Researcher: The target is a metallophosphoesterase from Bacillales. Where does our 83-residue minibinder sit on it?

Modeller: On a site made mostly of strands, with adjoining loop and helix residues. All structures and outcomes here are computed rather than measured, each effect coming from a comparison of predicted interfaces.

Researcher: The target sequence is: MIKSEQILPKHVVTQSEGNIVSDMGNEKVMLNIENGKYYNLGEIGGDIWESISKPTQVNELVNHIVKKYDVQTDKCEEEVISFLENMYQENLIELVVEG

The starting binder is: MSEKEIEELRKEVEKEVEKFIETGNFSKKEKKFYENEGKYLVKFFKQHPEEVAEFFVNFLKKDPGKTLFDIVAELLIGKKNFK

Co-folded model of the target and the binder:
Amino acid sequence: MIKSEQILPKHVVTQSEGNIVSDMGNEKVMLNIENGKYYNLGEIGGDIWESISKPTQVNELVNHIVKKYDVQTDKCEEEVISFLENMYQENLIELVVEG
Amino acid sequence: MSEKEIEELRKEVEKEVEKFIETGNFSKKEKKFYENEGKYLVKFFKQHPEEVAEFFVNFLKKDPGKTLFDIVAELLIGKKNFK
């Protein structure tokens, strides 16, 4: 399996190229040209996407989301990592630490 | 593509969105859902006309057995929501 790696809090992630993004209200919608797929990132996913326009460590990203949305840290970490793993499987983000 | 060609493609995509909604075997809730999804796709095209036009052209080139309707249907049905 080519993209079965787990994303860890110590990893640094950033946006991949080739995505066209628009704001639809408070949500972000994205088209990936190479994948030929259309994504609704939602509101929180949109904030995650914006936060990783520059290389960003996953644990810092989790802290940002926890503070902004006032949610429980452990659950937020799991959900943020799951979201990032899904995006990584879709080639929408890159891991910088391994490069 | 000229601006005129891009606008014509956008209008054709809008027609195919309408066709997808009207000819699909959808419930009233599903029609409302796809009406909203179709509006997002059309707005997305209006905001990024050159890039989205290129996407549709390249998709048709990659898969010459598909029509514009097929691509629109696949985008609306296959749209991934992360929430």
């Amino acid at each position: 399996m080519i993209k079965s790696e787990q994303i860890l809090p110590k990893h640094v992630v950033t946006q991949s190229e080739g995505n066209i993004v628009s704001d639809m209200g408070n949500e972000k919608v994205m088209l990936n040209i190479e994948n030929g797929k259309y994504y609704n990132l939602g509101e929180i996913g949109g904030d995650i996407w914006e936060s990783i326009s520059k290389p960003t460590q996953v644990n810092e990203l989790v802290n940002h989301i926890v503070k902004k949305y006032d949610v429980q840290t452990d659950k937020c970490e799991e959900e943020v990592i799951s979201f990032l793993e899904n995006m990584y499987q879709e080639n929408l983000i890159e891991l910088v630490v391994e490069g | 593509m000229s601006e005129k060609e891009i606008e014509e493609l956008r209008k054709e995509v809008e027609k195919e969105v309408e066709k997808f909604i009207e000819t699909g075997n959808f419930s009233k809730k599903e029609k409302k859902f796809y009406e909203n999804e179709g509006k997002y796709l059309v707005k997305f095209f209006k905001q990024h006309p050159e890039e989205v036009a290129e996407f549709f052209v390249n998709f048709l080139k990659k898969d010459p057995g598909k029509t514009l309707f097929d691509i629109v249907a696949e985008l609306l049905i296959g749209k991934k929501n992360f929430k």

What does the replacement K83->N do?

Modeller: K83, at the tip of the binder's tail loop, has no steady target contact. The replacement is predicted to boost binding, and this candidate becomes the incumbent, the design that subsequent replacements build on. N83 finds no steady partner either, and binder K79 loses touch with target N40, so the contacts don't explain the gain.

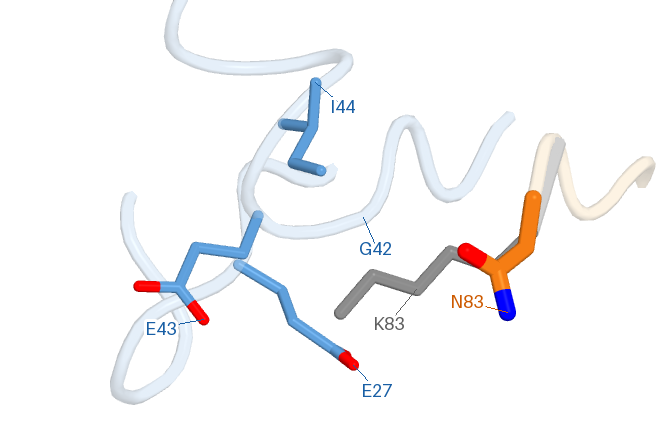
K83->N with target E27, G42, E43 and I44; the old side chain is gray, the new one orange and target residues blue. Throughout, dashed lines are the polar contacts of just the one model drawn; some don't hold up in repeat predictions, and the text doesn't count them.

Researcher: What about Y40->V, F44->Q, K80->L and N81->Q together?

Modeller: In binder helix 2, Y40 touches target M24, and F44 covers a patch including I20, V29 and L31. In the tail, K80 pairs with the backbone of target Y38 and N40, and N81 touches that same asparagine. Predicted affinity decreases sharply, so the incumbent stays. No reliable pose emerges. Polar glutamine may suit the greasy patch poorly, but no replacement is isolated.

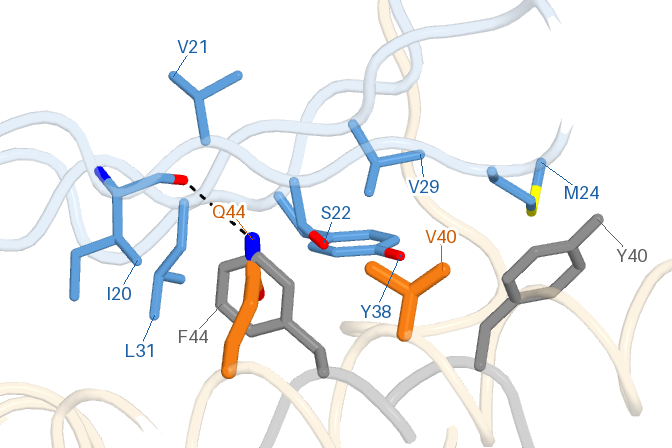
F44->Q and Y40->V with target residues including I20, M24 and L31.

Researcher: And Y40->K, F44->L, Q47->K and G65->K?

Modeller: Binder Y40 and F44 have the contacts just described, Q47 hydrogen-bonds to target S22, and loop residue G65 has no steady partner. This is a predicted loss, and the candidate is dropped. Its placement is too uncertain to show why.

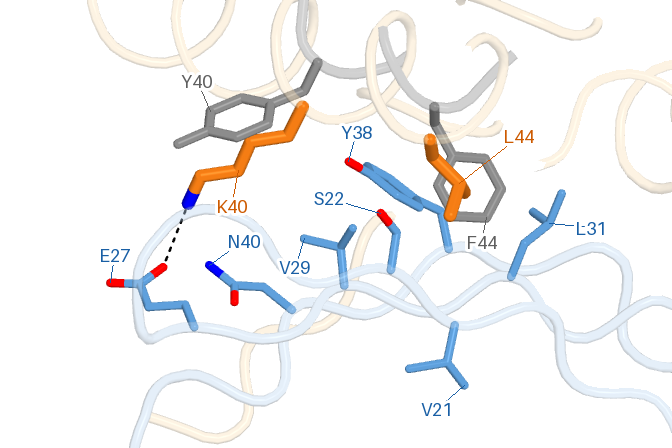
F44->L and Y40->K with target residues including S22, V29 and L31.

Researcher: How does K43->W fare?

Modeller: K43, in binder helix 2, rests against target M24. Predicted binding is improved, giving a new incumbent. Tryptophan lies along target S22, D23 and M24, and its broad ring probably covers more of the strand, although binder Q47 loses its hydrogen bond.

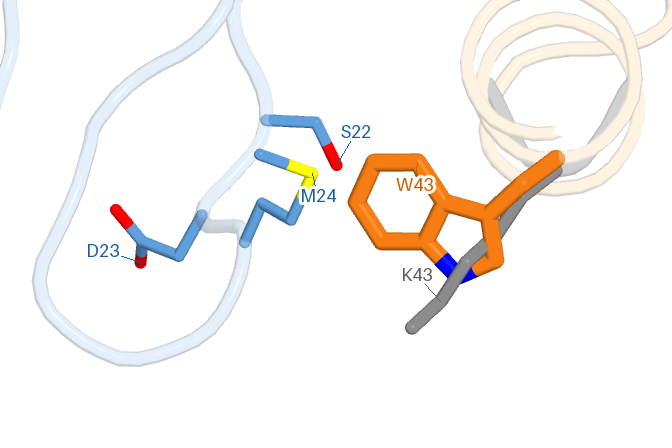
K43->W with target S22, D23 and M24.

Researcher: What happens with K79->Q?

Modeller: This tail lysine leans on target Y38. The replacement is predicted to diminish binding and is not kept. Glutamine still touches Y38, so the contacts offer no clear cause.

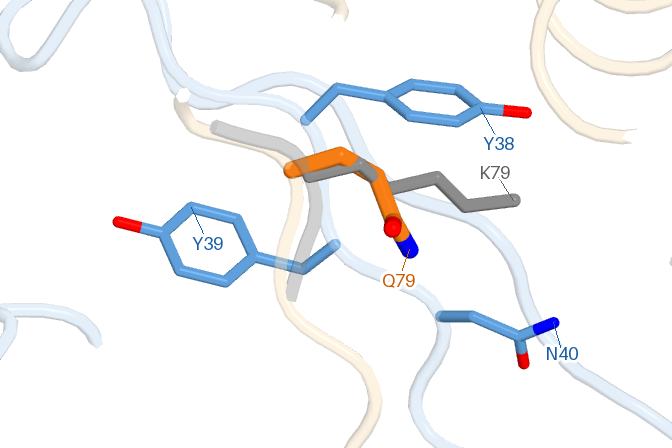
K79->Q with target Y38, Y39 and N40.

Researcher: And next door, K80->S?

Modeller: Besides its backbone pairing, binder K80 lies against target Y39 and forms a salt bridge with E90. The predicted loss is large, and lysine stays. The candidate has no dependable pose. Serine may be too short to cover Y39 and support the pairing.

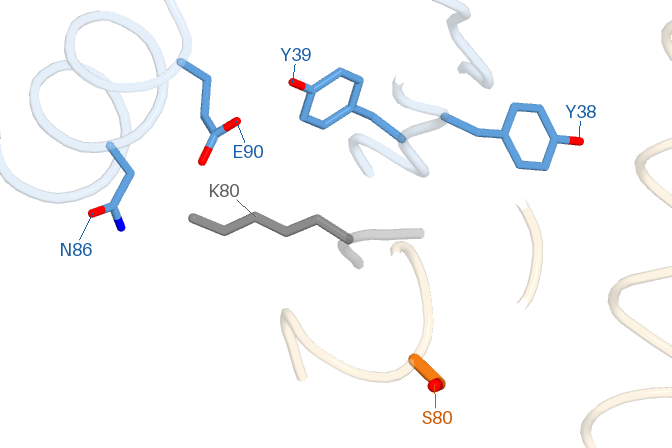
K80->S, laid onto the earlier design's pose, with target Y38, Y39, N86 and E90.

Researcher: What about L41->E?

Modeller: Binder L41, in helix 2, only grazes target Y38. Predicted binding is greatly reduced, leaving the incumbent in place. The binder can't be placed reliably. Perhaps a charge here disturbs its own packing or is costly to bury.

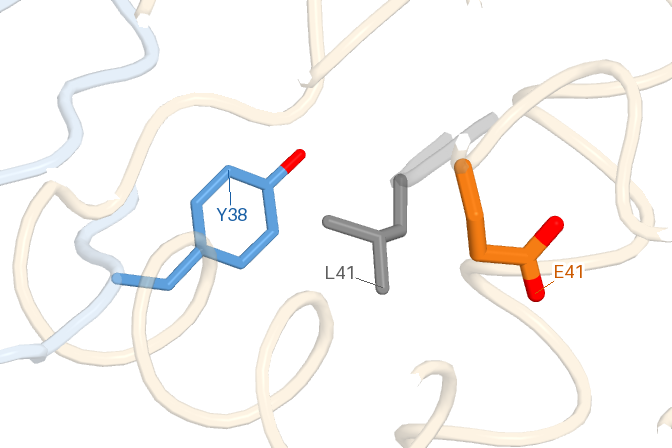
L41->E, laid onto the earlier design's pose, with target Y38.

Researcher: What does Y40->S do?

Modeller: Binder Y40 touches target M24 and hydrogen-bonds through its backbone to Y38. Predicted affinity increases, and serine is carried forward. It gives up M24 but keeps the backbone bond and adds another hydrogen bond to Y38, which plausibly outweighs the lost packing in this setting.

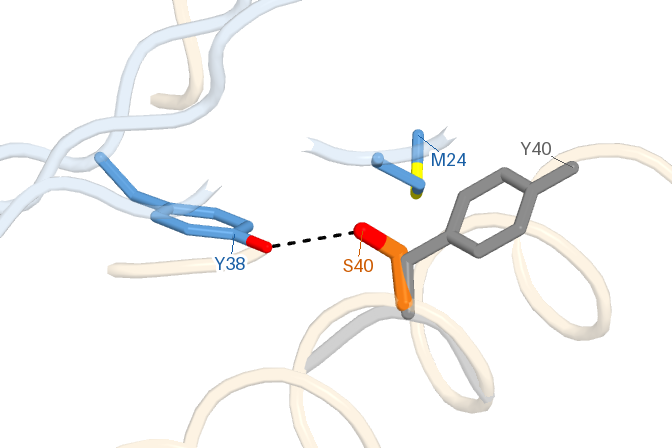
Y40->S with target M24 and Y38.

Researcher: And F44->L alone?

Modeller: Binder F44 now contacts target I20, S22, V29, M30, L31 and Y38. There is a large predicted loss, so phenylalanine stays. Leucine picks up V21 but lets go of V29, M30 and Y38. With these neighbors, the smaller side chain seems to leave the patch underfilled.

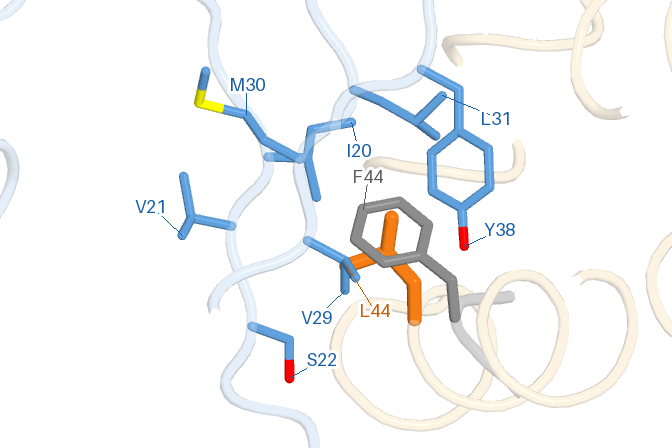
F44->L with target residues including I20, V29, M30, L31 and Y38.

Researcher: What if S40->Y comes with F59->L?

Modeller: Binder S40 hydrogen-bonds to target Y38, while F59, in helix 3, touches target G36. The pair is predicted to diminish binding greatly and is set aside. Leucine keeps the G36 contact, and tyrosine trades the Y38 bonds for M24. That trade may be the cost, though the pair doesn't separate the effects.

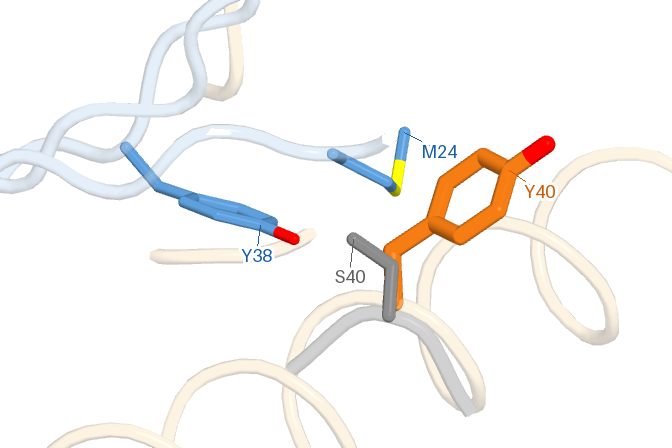
S40->Y with target M24 and Y38.

Researcher: How about K79->Q with K80->I?

Modeller: Binder K79 touches target Y38 and Y39, and K80 has its backbone pairing, Y39 contact and E90 salt bridge. A predicted gain makes this the incumbent. Q79 touches Y38, while I80 preserves the pairing and nestles against Y39 and E90. Binder N83 also gains a hydrogen bond to target E27. The salt bridge appears dispensable, and isoleucine's branched shape may suit a strand-like backbone. K79->Q alone was unfavorable earlier, but isoleucine is never seen without it.

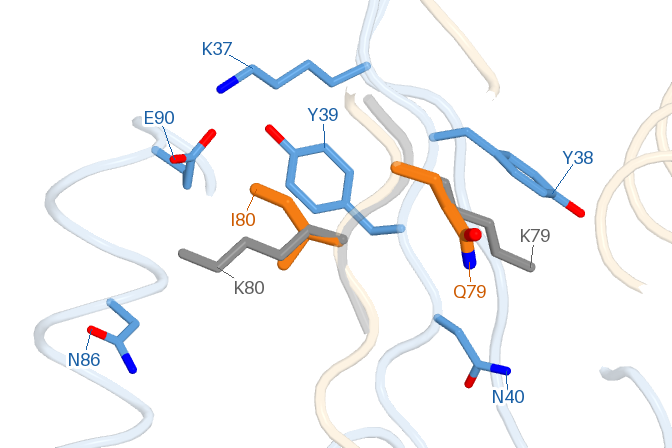
K80->I and K79->Q with target residues including Y38, Y39, N40 and E90.

Researcher: And S40->Y by itself?

Modeller: Binder S40 still holds its hydrogen bonds to target Y38. Predicted affinity decreases steeply, so serine remains. Tyrosine again swaps those bonds for contact with target M24, suggesting that this contact alone is poor compensation.

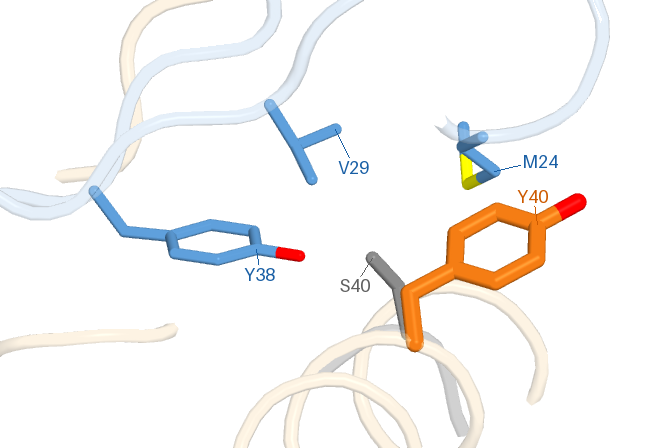
S40->Y with target M24, V29 and Y38.

Researcher: What about combining S40->Y, W43->K, F44->L and F59->L?

Modeller: Binder S40 bonds to target Y38, W43 lies on target S22 and M24, F44 fills the hydrophobic patch, and F59 currently has no steady contact. Predicted binding is improved, and all four enter the incumbent. Y40 now reaches target V29 as well as M24 and hydrogen-bonds to E27. K43 touches target M24, L44 touches I20, S22, M30 and L31, and L59 meets G36. Binder E37 gains a hydrogen bond to target Y38, despite nearing the like-charged E27.

S40->Y and F44->L each brought a large predicted loss alone. Possibly leucine leaves room at V29 that tyrosine then fills, but no single replacement can take the credit.

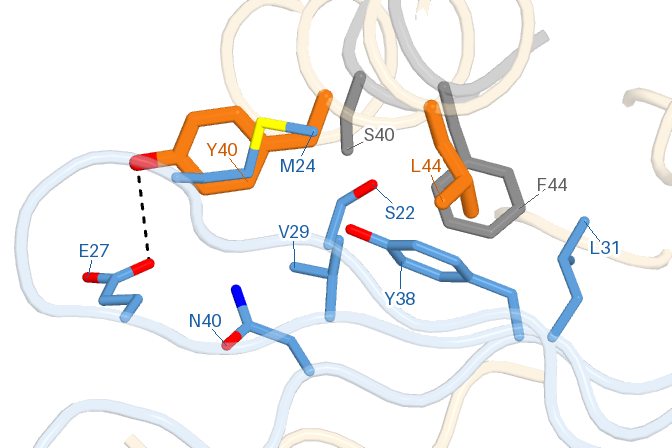
F44->L and S40->Y with target residues including M24, E27, V29 and L31.

Researcher: What do V52->A and F82->L do?

Modeller: V52, in binder helix 3, contacts target I20 and L31. F82, in the tail, sits against target L41, F83 and N86 and pairs with the backbone of N40. The predicted loss is large, and neither is kept. Alanine only brushes I20, while leucine keeps the pairing and gains target Y39 but loses N86. Both shrink hydrophobic side chains, so either could be responsible.

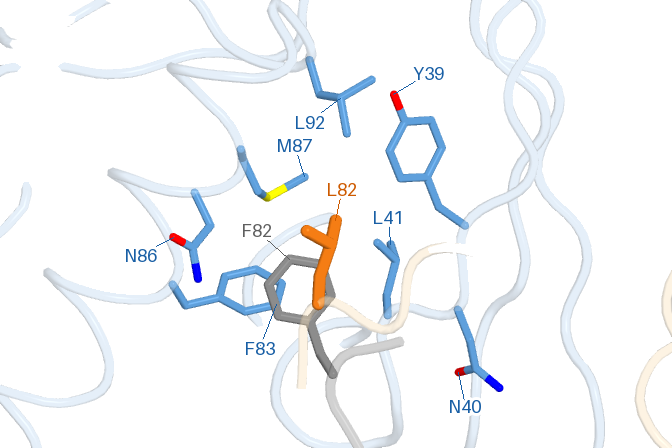
F82->L with target residues including Y39, L41, F83 and N86.

Researcher: And L44->Y?

Modeller: Binder L44 sits against target I20, S22, M30 and L31. Predicted binding is strongly reduced, and leucine stays. No trustworthy pose results. Tyrosine might crowd binder Y40 or bury its hydroxyl without a partner.

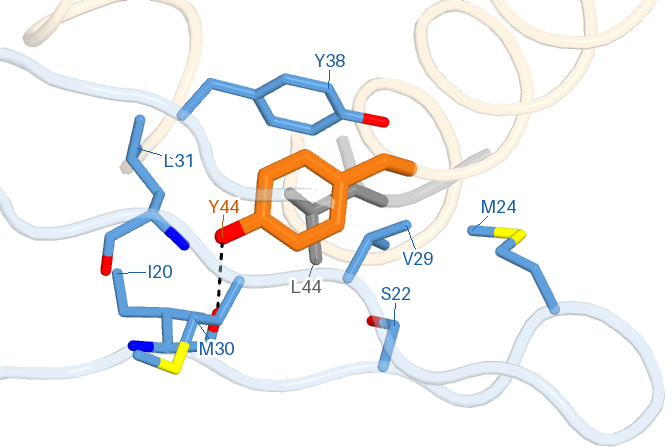
L44->Y with target residues including I20, S22, M30 and L31.

Researcher: What does Q47->K change?

Modeller: In the incumbent, binder Q47 hydrogen-bonds to target S22. Predicted binding is essentially unchanged, so glutamine is retained. Lysine keeps that bond and adds one to the backbone of target D23, but binder H48 loses its S22 bond and L44 its I20 contact. These changes may cancel.

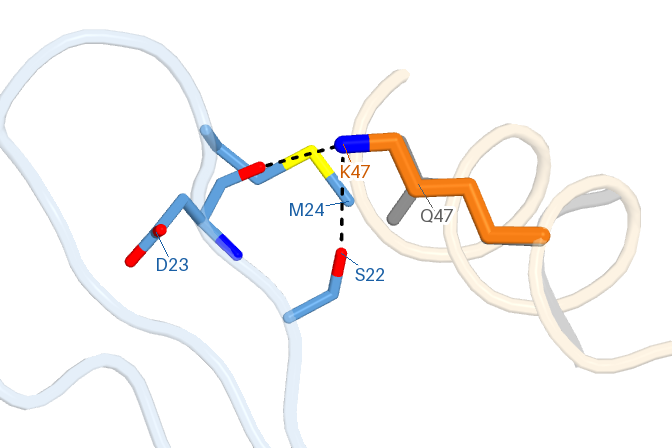
Q47->K with target S22, D23 and M24.

Researcher: Which design is best overall?

Modeller: The incumbent formed by S40->Y, W43->K, F44->L and F59->L, a large predicted gain over the start. Its net replacements are F44->L, F59->L, K79->Q, K80->I and K83->N.

Its sequence is: MSEKEIEELRKEVEKEVEKFIETGNFSKKEKKFYENEGKYLVKLFKQHPEEVAEFFVNLLKKDPGKTLFDIVAELLIGQINFN

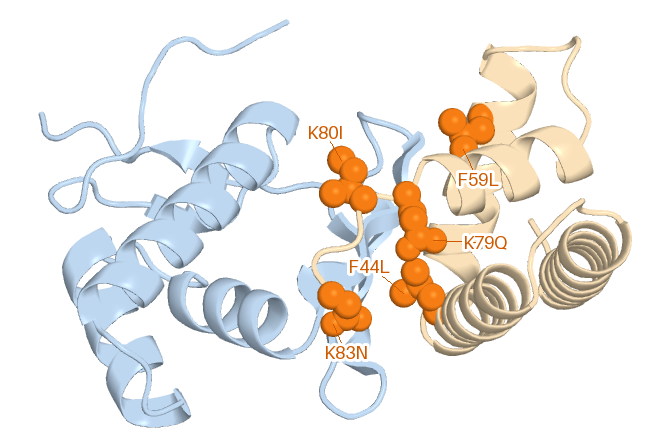
The final complex, with the target pale blue, the binder pale orange and side chains that differ from the start as orange spheres.

Researcher: So what does this target want from a binder?

Modeller: The predictions favor two anchors. One is hydrophobic cover around target I20 and L31, supplied by binder L44, V52 and F55 and edged by hydrogen bonds from Q47 and H48 to target S22. The other is a tail paired with the backbone of target Y38 and N40, with enough side chain at binder position 80 to cover target Y39, and probably an aromatic ring at 82.

Binder positions 40, 43 and 44 are best chosen together. Serine, tryptophan and phenylalanine form one favored set, while tyrosine, lysine and leucine, accompanied by L59, do better in the final design. Both keep a hydrogen bond from helix 2 to target Y38.

On the binder, the predictions disfavor glutamate at 41, serine at 80, tyrosine at 44 beside Y40, and shrinking 52 and 82 together.